Q: The target is ribonuclease H1-like from Diachasma alloeum: MEQKVNAFPHSGLEVTQGGRVNVYVDGSCSYNGCANAIAGIGIWFGDNHRWNTSKTLKEARVTNIVAETLAAIEAIKIYKEKDVPKLRIITHSQYLIDCVLQYMGKWKQNGWLNAKNRPIVNQELLKVLDPYMENTDVIFQHIPGHQRFYGNEQANRLAKIGSKIQKEGKGRQQRKSNKSTPITPTN

The starting minibinder is: MSLFDFEDEEQSEAFFEWLYTRAMKAQEQGIDDYDIFDEEEMKALAEELIKSGEFEEFLEEYRRR

Computed backbone of the complex, before any changes:
Amino acid sequence: MEQKVNAFPHSGLEVTQGGRVNVYVDGSCSYNGCANAIAGIGIWFGDNHRWNTSKTLKEARVTNIVAETLAAIEAIKIYKEKDVPKLRIITHSQYLIDCVLQYMGKWKQNGWLNAKNRPIVNQELLKVLDPYMENTDVIFQHIPGHQRFYGNEQANRLAKIGSKIQKEGKGRQQRKSNKSTPITPTN
Amino acid sequence: MSLFDFEDEEQSEAFFEWLYTRAMKAQEQGIDDYDIFDEEEMKALAEELIKSGEFEEFLEEYRRR
Repeated sequence: MEQKVNAFPHSGLEVTQGGRVNVYVDGSCSYNGCANAIAGIGIWFGDNHRWNTSKTLKEARVTNIVAETLAAIEAIKIYKEKDVPKLRIITHSQYLIDCVLQYMGKWKQNGWLNAKNRPIVNQELLKVLDPYMENTDVIFQHIPGHQRFYGNEQANRLAKIGSKIQKEGKGRQQRKSNKSTPITPTN
Repeated sequence: MSLFDFEDEEQSEAFFEWLYTRAMKAQEQGIDDYDIFDEEEMKALAEELIKSGEFEEFLEEYRRR
């Protein structure tokens, strides 16, 4: 009887007018008191949504900016893999927003050169985004960081879980497992 | 030489986003060629901002938000 008029099987998603799915992205990278940068990304589509992602970043040169940009890239991978029709990537990263909304248009036209005709040093990561900036199916939206935006708070939480998992994993690697000893519990 | 004395992790994250955004804008304008992937260059920039007083200006603006 009921037909799926819109084959949009993604209940629990935050969807705006026109069928655009919102995704909140964030990166976390600690510099305080840490000899090694510990980084993670968080991607949040909705409460308890199975596409929500928390990942530890293993790259040697991960900074806050890199983590935030990689989070957007991961969201785009999910967009493609799940055949999401339209996506809005919501980020608090002013850097990412400036790049995608102000700078990349002219960089594409001039061969990725700055105002003094020198190559943009950090262009490789941003070029991954470039194919998706050519149409309106993927758009970016800025929000002020860590204030009253629930989705951003959730993405931030997922990112911090990712960075803490990496830190915990390093500590766990140094500790010997009980299964590494032949001692069986007598109790 | 010491890093900034942040009140919490959120303030630290906000400061580093501000720092990297500033560095990228300078690169785009051709003023400097900061490599935001080079942690030592970014730490040196942060130390310059302490000496210039710009870190204190950031803190005042941050606290007003």

A: Every structure here, and every gain, loss or tie in binding, is computed rather than measured.

Q: Consider E17Q and Y20L, in the first helix of a binder with no reliably placed contacts. Do they raise, lower or preserve predicted binding?

A: They lower it. The binder's position remains uncertain, so contacts cannot explain why. The starting design stays the current lead.

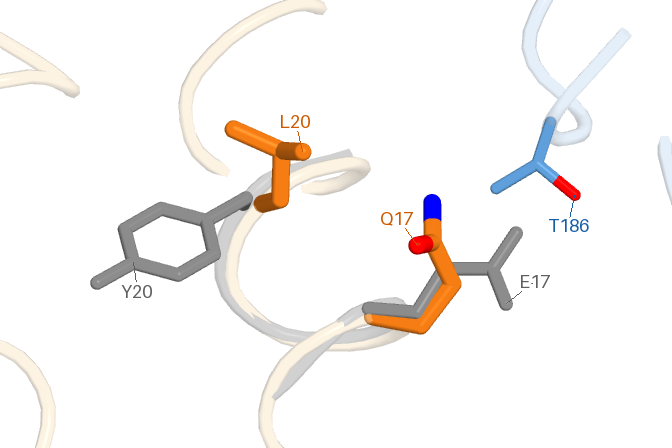
E17Q and Y20L near target Thr186, with old side chains gray, new ones orange and target residues blue. The close-ups each come from a single predicted structure, whose polar contacts are dashed; the discussion ignores those that don't recur across predictions.

Q: F6I in the opening loop, with T21V and K25M in the first helix, again without known contacts: keep or toss?

A: Toss; predicted binding worsens. These greasy replacements still yield no trustworthy binding mode.

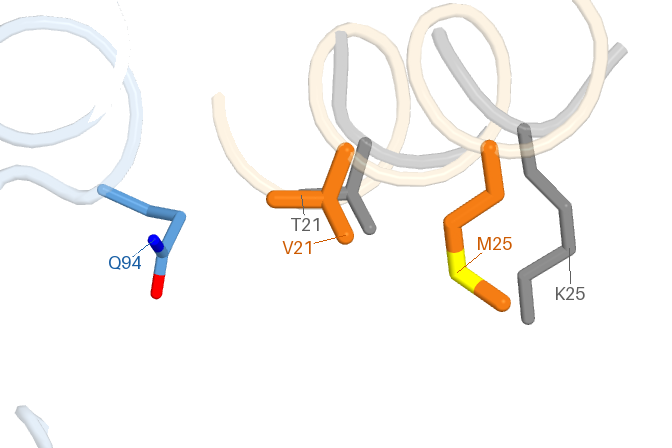
T21V and K25M near target Gln94.

Q: With E13D, F16L and E17D in that unplaced helix, would the binder hold on more firmly?

A: Yes, more firmly in the model, and this becomes the current lead. Asp13 and Leu16 graze the target's Asn64, while Asp17 rests against target Gln94 and hydrogen-bonds to the backbone there and at Tyr95. A short carboxylate may suit that backbone, though the three substitutions share the credit.

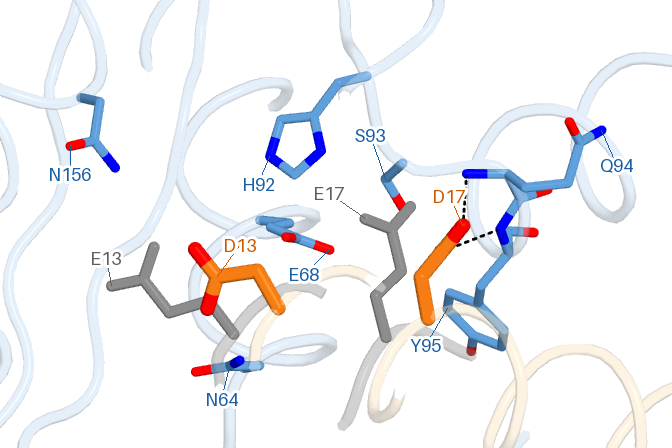
E17D and E13D near target Asn64, Gln94 and Tyr95.

Q: The binder's loop residue Phe37 lies against the target's Ile65, Val66 and Asn122. Is the design improved by F37W?

A: It appears not; predicted binding falls sharply and the binder loses its defined position. Tryptophan is probably too bulky here.

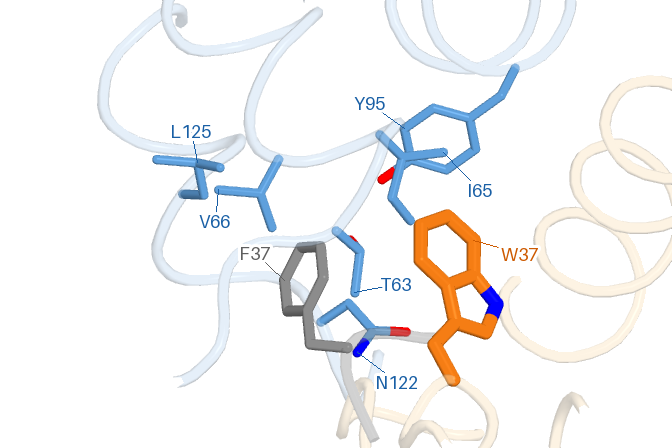
F37W near target Ile65, Val66 and Asn122.

Q: Consider D5Y and R65E, at the binder's ends. Asp5 has no lasting contact; Arg65 touches and hydrogen-bonds to target His146. What happens?

A: Predicted binding is about the same, so the current lead stands. Tyr5 finds no partner, Glu65 touches His146 without the hydrogen bond, and binder Leu16 settles against target Asn64. That bond seems dispensable.

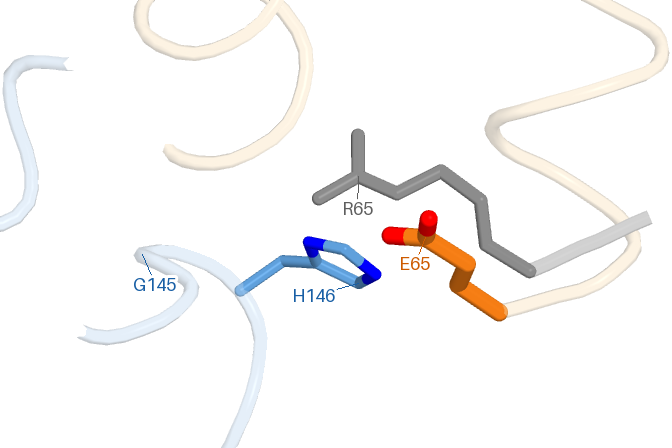
R65E beside target Gly145 and His146.

Q: A46L, at a second-helix position with no regular target contact, plus R65E, again beside target His146: keep or toss?

A: Toss; predicted binding is far worse, with no dependable placement. Since R65E was just tolerated, suspicion falls on leucine, which may disturb the binder's own fold.

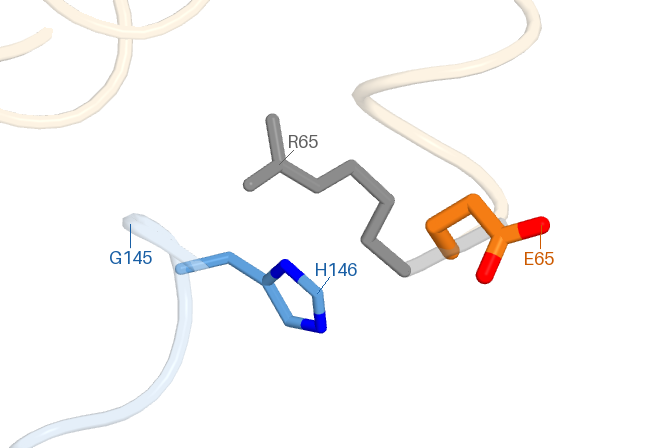
R65E near target Gly145 and His146.

Q: Would D33G, F37Y and R65E tighten the grip? In the binder's loops, Asp33 forms a salt bridge with target Arg118, while Phe37 and Arg65 sit as before.

A: Yes, the predicted grip is firmer, and all three enter the current lead. The binder shifts: Gly33 brushes target Val121, Tyr37 lies on Thr63 and Val66, and Glu65 meets Pro144 and hydrogen-bonds to His146. Binder Asp17 gains a hydrogen bond to target Ser93, though binder Gln27 loses contacts. Glycine's flexibility may help the loop settle, and tyrosine may fit where tryptophan is too large.

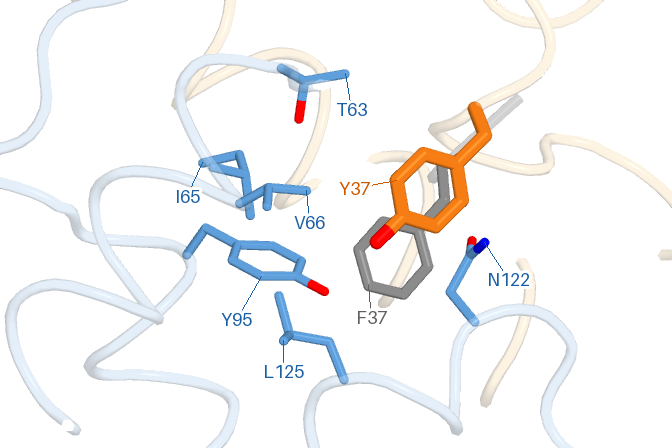
F37Y near target Thr63, Ile65 and Val66.

Q: Is the binder improved by E7D, Y20R and E65R? Its Glu7 touches target Pro182, Tyr20 lies on Ile65 and Tyr95, and Glu65 meets Pro144 and His146.

A: It appears not; predicted binding drops steeply and the placement becomes unreliable. An earlier lead tolerated Arg65, so putting a charge on Tyr20's hydrophobic patch is a likelier cause.

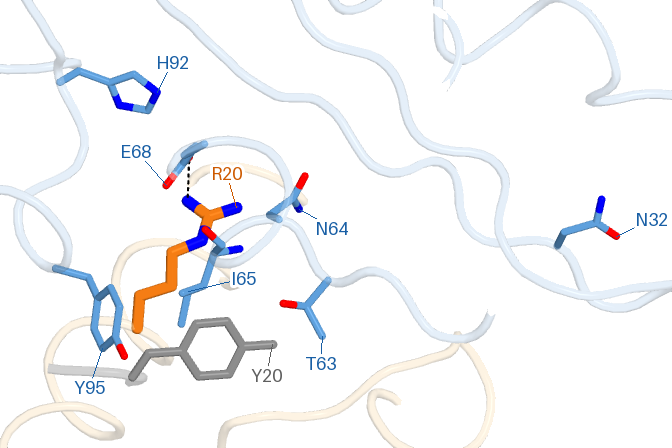
Y20R near target Ile65 and Tyr95.

Q: Consider Y20Q, Q29L and Y62H. Binder Tyr20 covers that same patch, Gln29 skims target Ala115 and Lys116, and Tyr62, in the third helix, leans on His146. Which way does binding go?

A: Far down, in the prediction, with no clear binding mode. Losing either tyrosine's packing could be responsible.

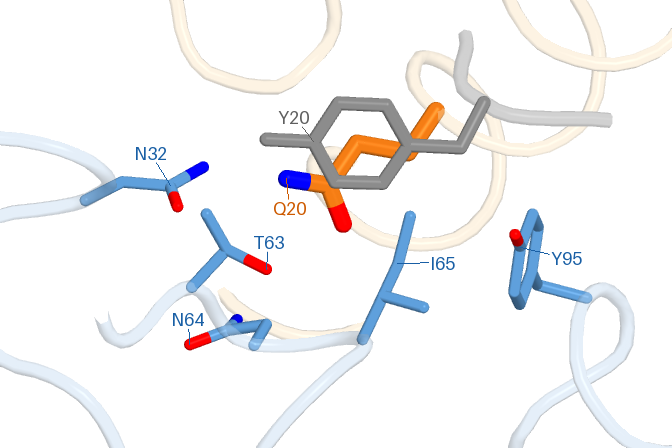
Y20Q near target Thr63, Ile65 and Tyr95.

Q: Binder Met24 nestles against target Tyr95 and Trp107, and loop residue Asp35 touches Val121 and hydrogen-bonds to Asn122. M24L with D35F: keep or toss?

A: Toss; computed binding is much weaker and the arrangement uncertain. Branched leucine may fit between the rings less well than flexible methionine, and phenylalanine cannot make aspartate's hydrogen bond.

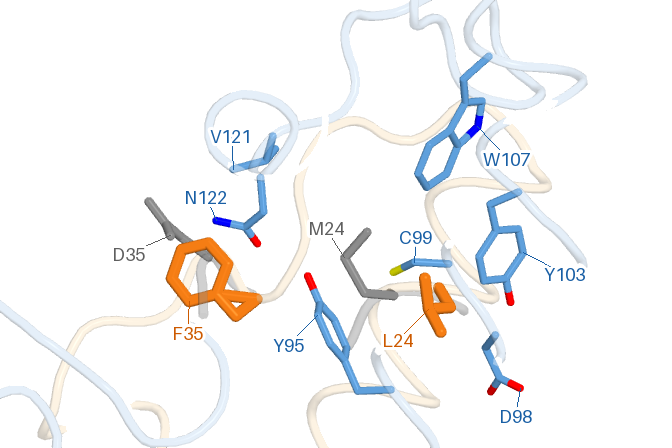
M24L and D35F near target Tyr95, Trp107, Val121 and Asn122.

Q: Would D35R, I36F and Y62H give a firmer hold? Binder Asp35 and Ile36 both hydrogen-bond to target Asn122, the latter through its backbone, and Tyr62 leans on His146.

A: No, a much weaker one is predicted, without a settled position. Larger side chains may crowd Asn122, though Y62H could also contribute.

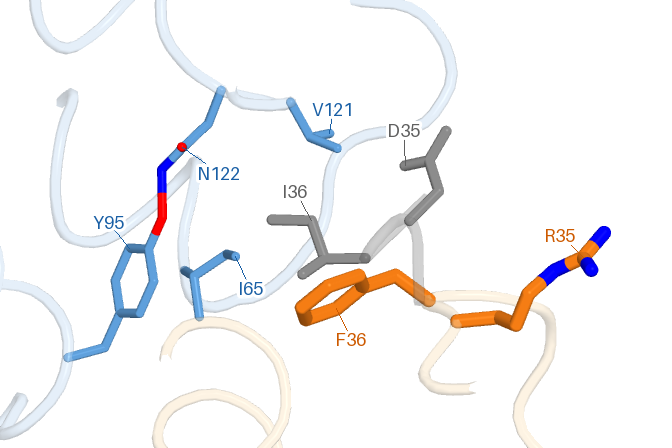
I36F and D35R near target Ile65, Val121 and Asn122.

Q: Is the binder improved by Q11F, at a first-helix position with no consistent target contact?

A: It appears so; predicted binding rises, and Phe11 joins the current lead. It has no consistent partner either, so the effect is presumably indirect. The binder shifts, its Asp13 hydrogen-bonding to target Asn64 while nearing the acidic Asp26 and Glu68, and its Thr21 losing packing against target Gln94 and Tyr95.

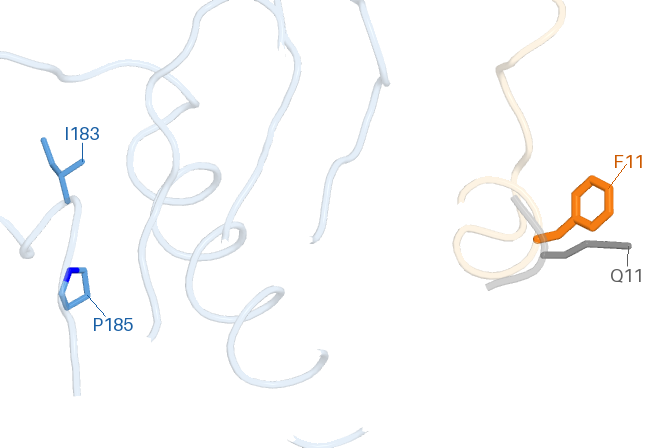
Q11F with target Ile183 and Pro185.

Q: Consider E28F and D32K. Binder Glu28, late in the first helix, touches target Tyr103 and Trp107, pairs with Lys106 and shares a backbone hydrogen bond with Ala115. Loop residue Asp32 pairs with target Arg118. What happens?

A: Predicted binding rises, and both enter the current lead. Phe28 lies against Tyr103, Lys106 and Trp107, Lys32 has no stable partner, and binder Gln27 gains packing on target Ile120 and Val121. An aromatic ring among aromatics plausibly outweighs the lost salt bridges, though neither substitution is tested alone.

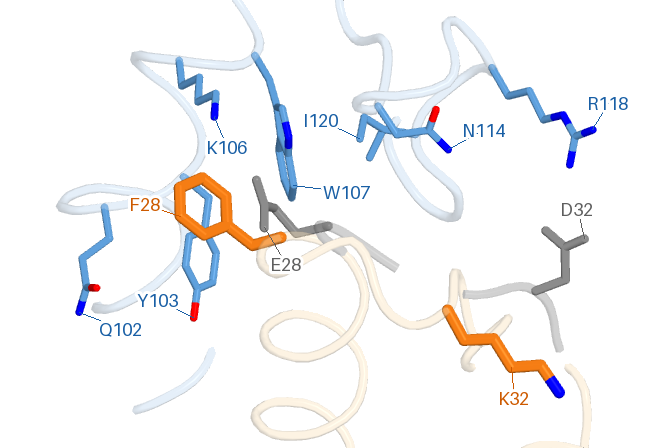
E28F and D32K near target Tyr103, Lys106, Trp107 and Arg118.

Q: Binder Tyr20 now hydrogen-bonds to target Asn32 and covers Thr63, Ile65 and Tyr95. Binder Gln27 touches target Ile120 and Val121, hydrogen-bonding to the latter's backbone. Y20V with Q27F: keep or toss?

A: Toss; predicted binding falls heavily and no placement is convincing. Both side-chain hydrogen bonds become impossible, and valine probably covers too little surface.

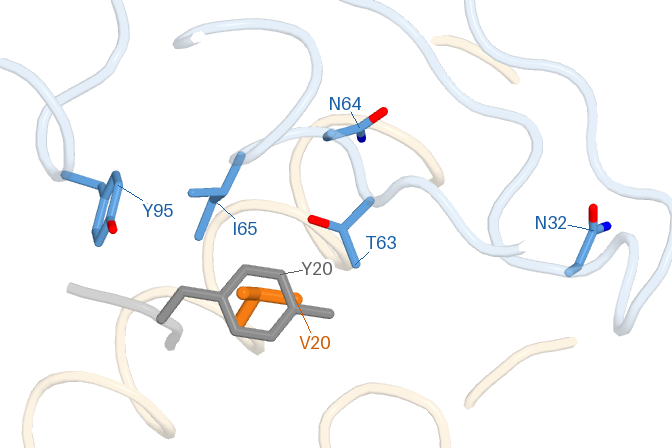
Y20V near target Asn32, Thr63, Ile65 and Tyr95.

Q: Would Q27M, Y34Q and I36N strengthen the hold? Binder Gln27 sits as before, Tyr34's backbone hydrogen-bonds to target Asn122, and Ile36 contacts Ile65 and Asn122.

A: No, the modelled hold is far weaker and the position unresolved. Methionine lacks glutamine's hydrogen-bonding amide, and asparagine is a poor partner for the target's Ile65; either could matter.

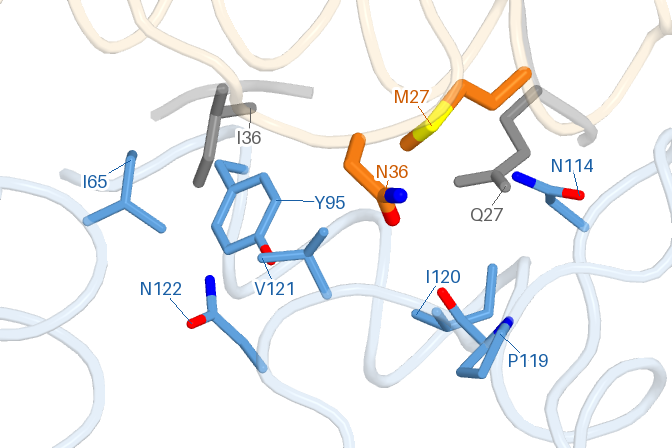
Q27M and I36N near target Ile65, Ile120, Val121 and Asn122.

Q: Is the binder improved by D17Q and E65D? Its Asp17 hydrogen-bonds to target Ser93 and the Gln94 and Tyr95 backbone, close to the like-charged Glu68. Its Glu65 touches target Pro144, His146 and Gln147.

A: It appears not; predicted binding hardly changes, so the current lead stands. Gln17 instead touches target Ile65 and hydrogen-bonds to Glu68, while Asp65 retains only His146. Relieving the repulsion may offset the lost contacts.

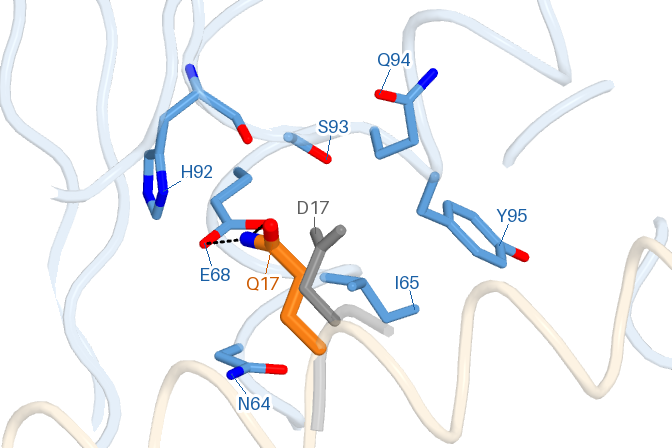
D17Q near target Ile65, Glu68, Ser93, Gln94 and Tyr95.

Q: Which design comes out best?

A: The one carrying Q11F, E13D, F16L, E17D, E28F, D32K, D33G, F37Y and R65E, predicted to bind far better than the start, with a confidently modelled interface: MSLFDFEDEEFSDAFLDWLYTRAMKAQFQGIKGYDIYDEEEMKALAEELIKSGEFEEFLEEYRRE

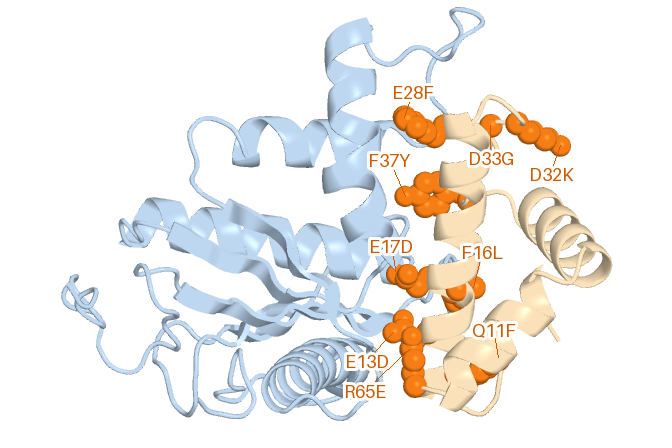
The final complex, with the target pale blue, the binder pale orange and side chains that differ from the start as orange spheres.

Q: What does this target want from a binder?

A: The predictions favor a helix laying hydrophobic side chains across the target's Ile65, Tyr95, Tyr103 and Trp107: tyrosine at binder position 20, methionine at 24 and phenylalanine at 28. Polar binder residues surround them, with Asp13 bonding to target Asn64, aspartate or glutamine at 17 near target Ser93 and Glu68, and Gln27 reaching the backbone of target Val121.

They also favor binder Asp35 and Ile36 against target Val121 and Asn122, a ring no larger than tyrosine at 37, and binder Tyr62 on target His146. Binder position 65 tolerates either charge, and Phe11 helps for reasons its contacts leave unclear.

They disfavor tryptophan at 37 and probably leucine at 46. Every variant replacing binder Tyr20, Met24, Gln27, Asp35, Ile36 or Tyr62 also fares worse, although each carries other substitutions, so the individual blame remains uncertain.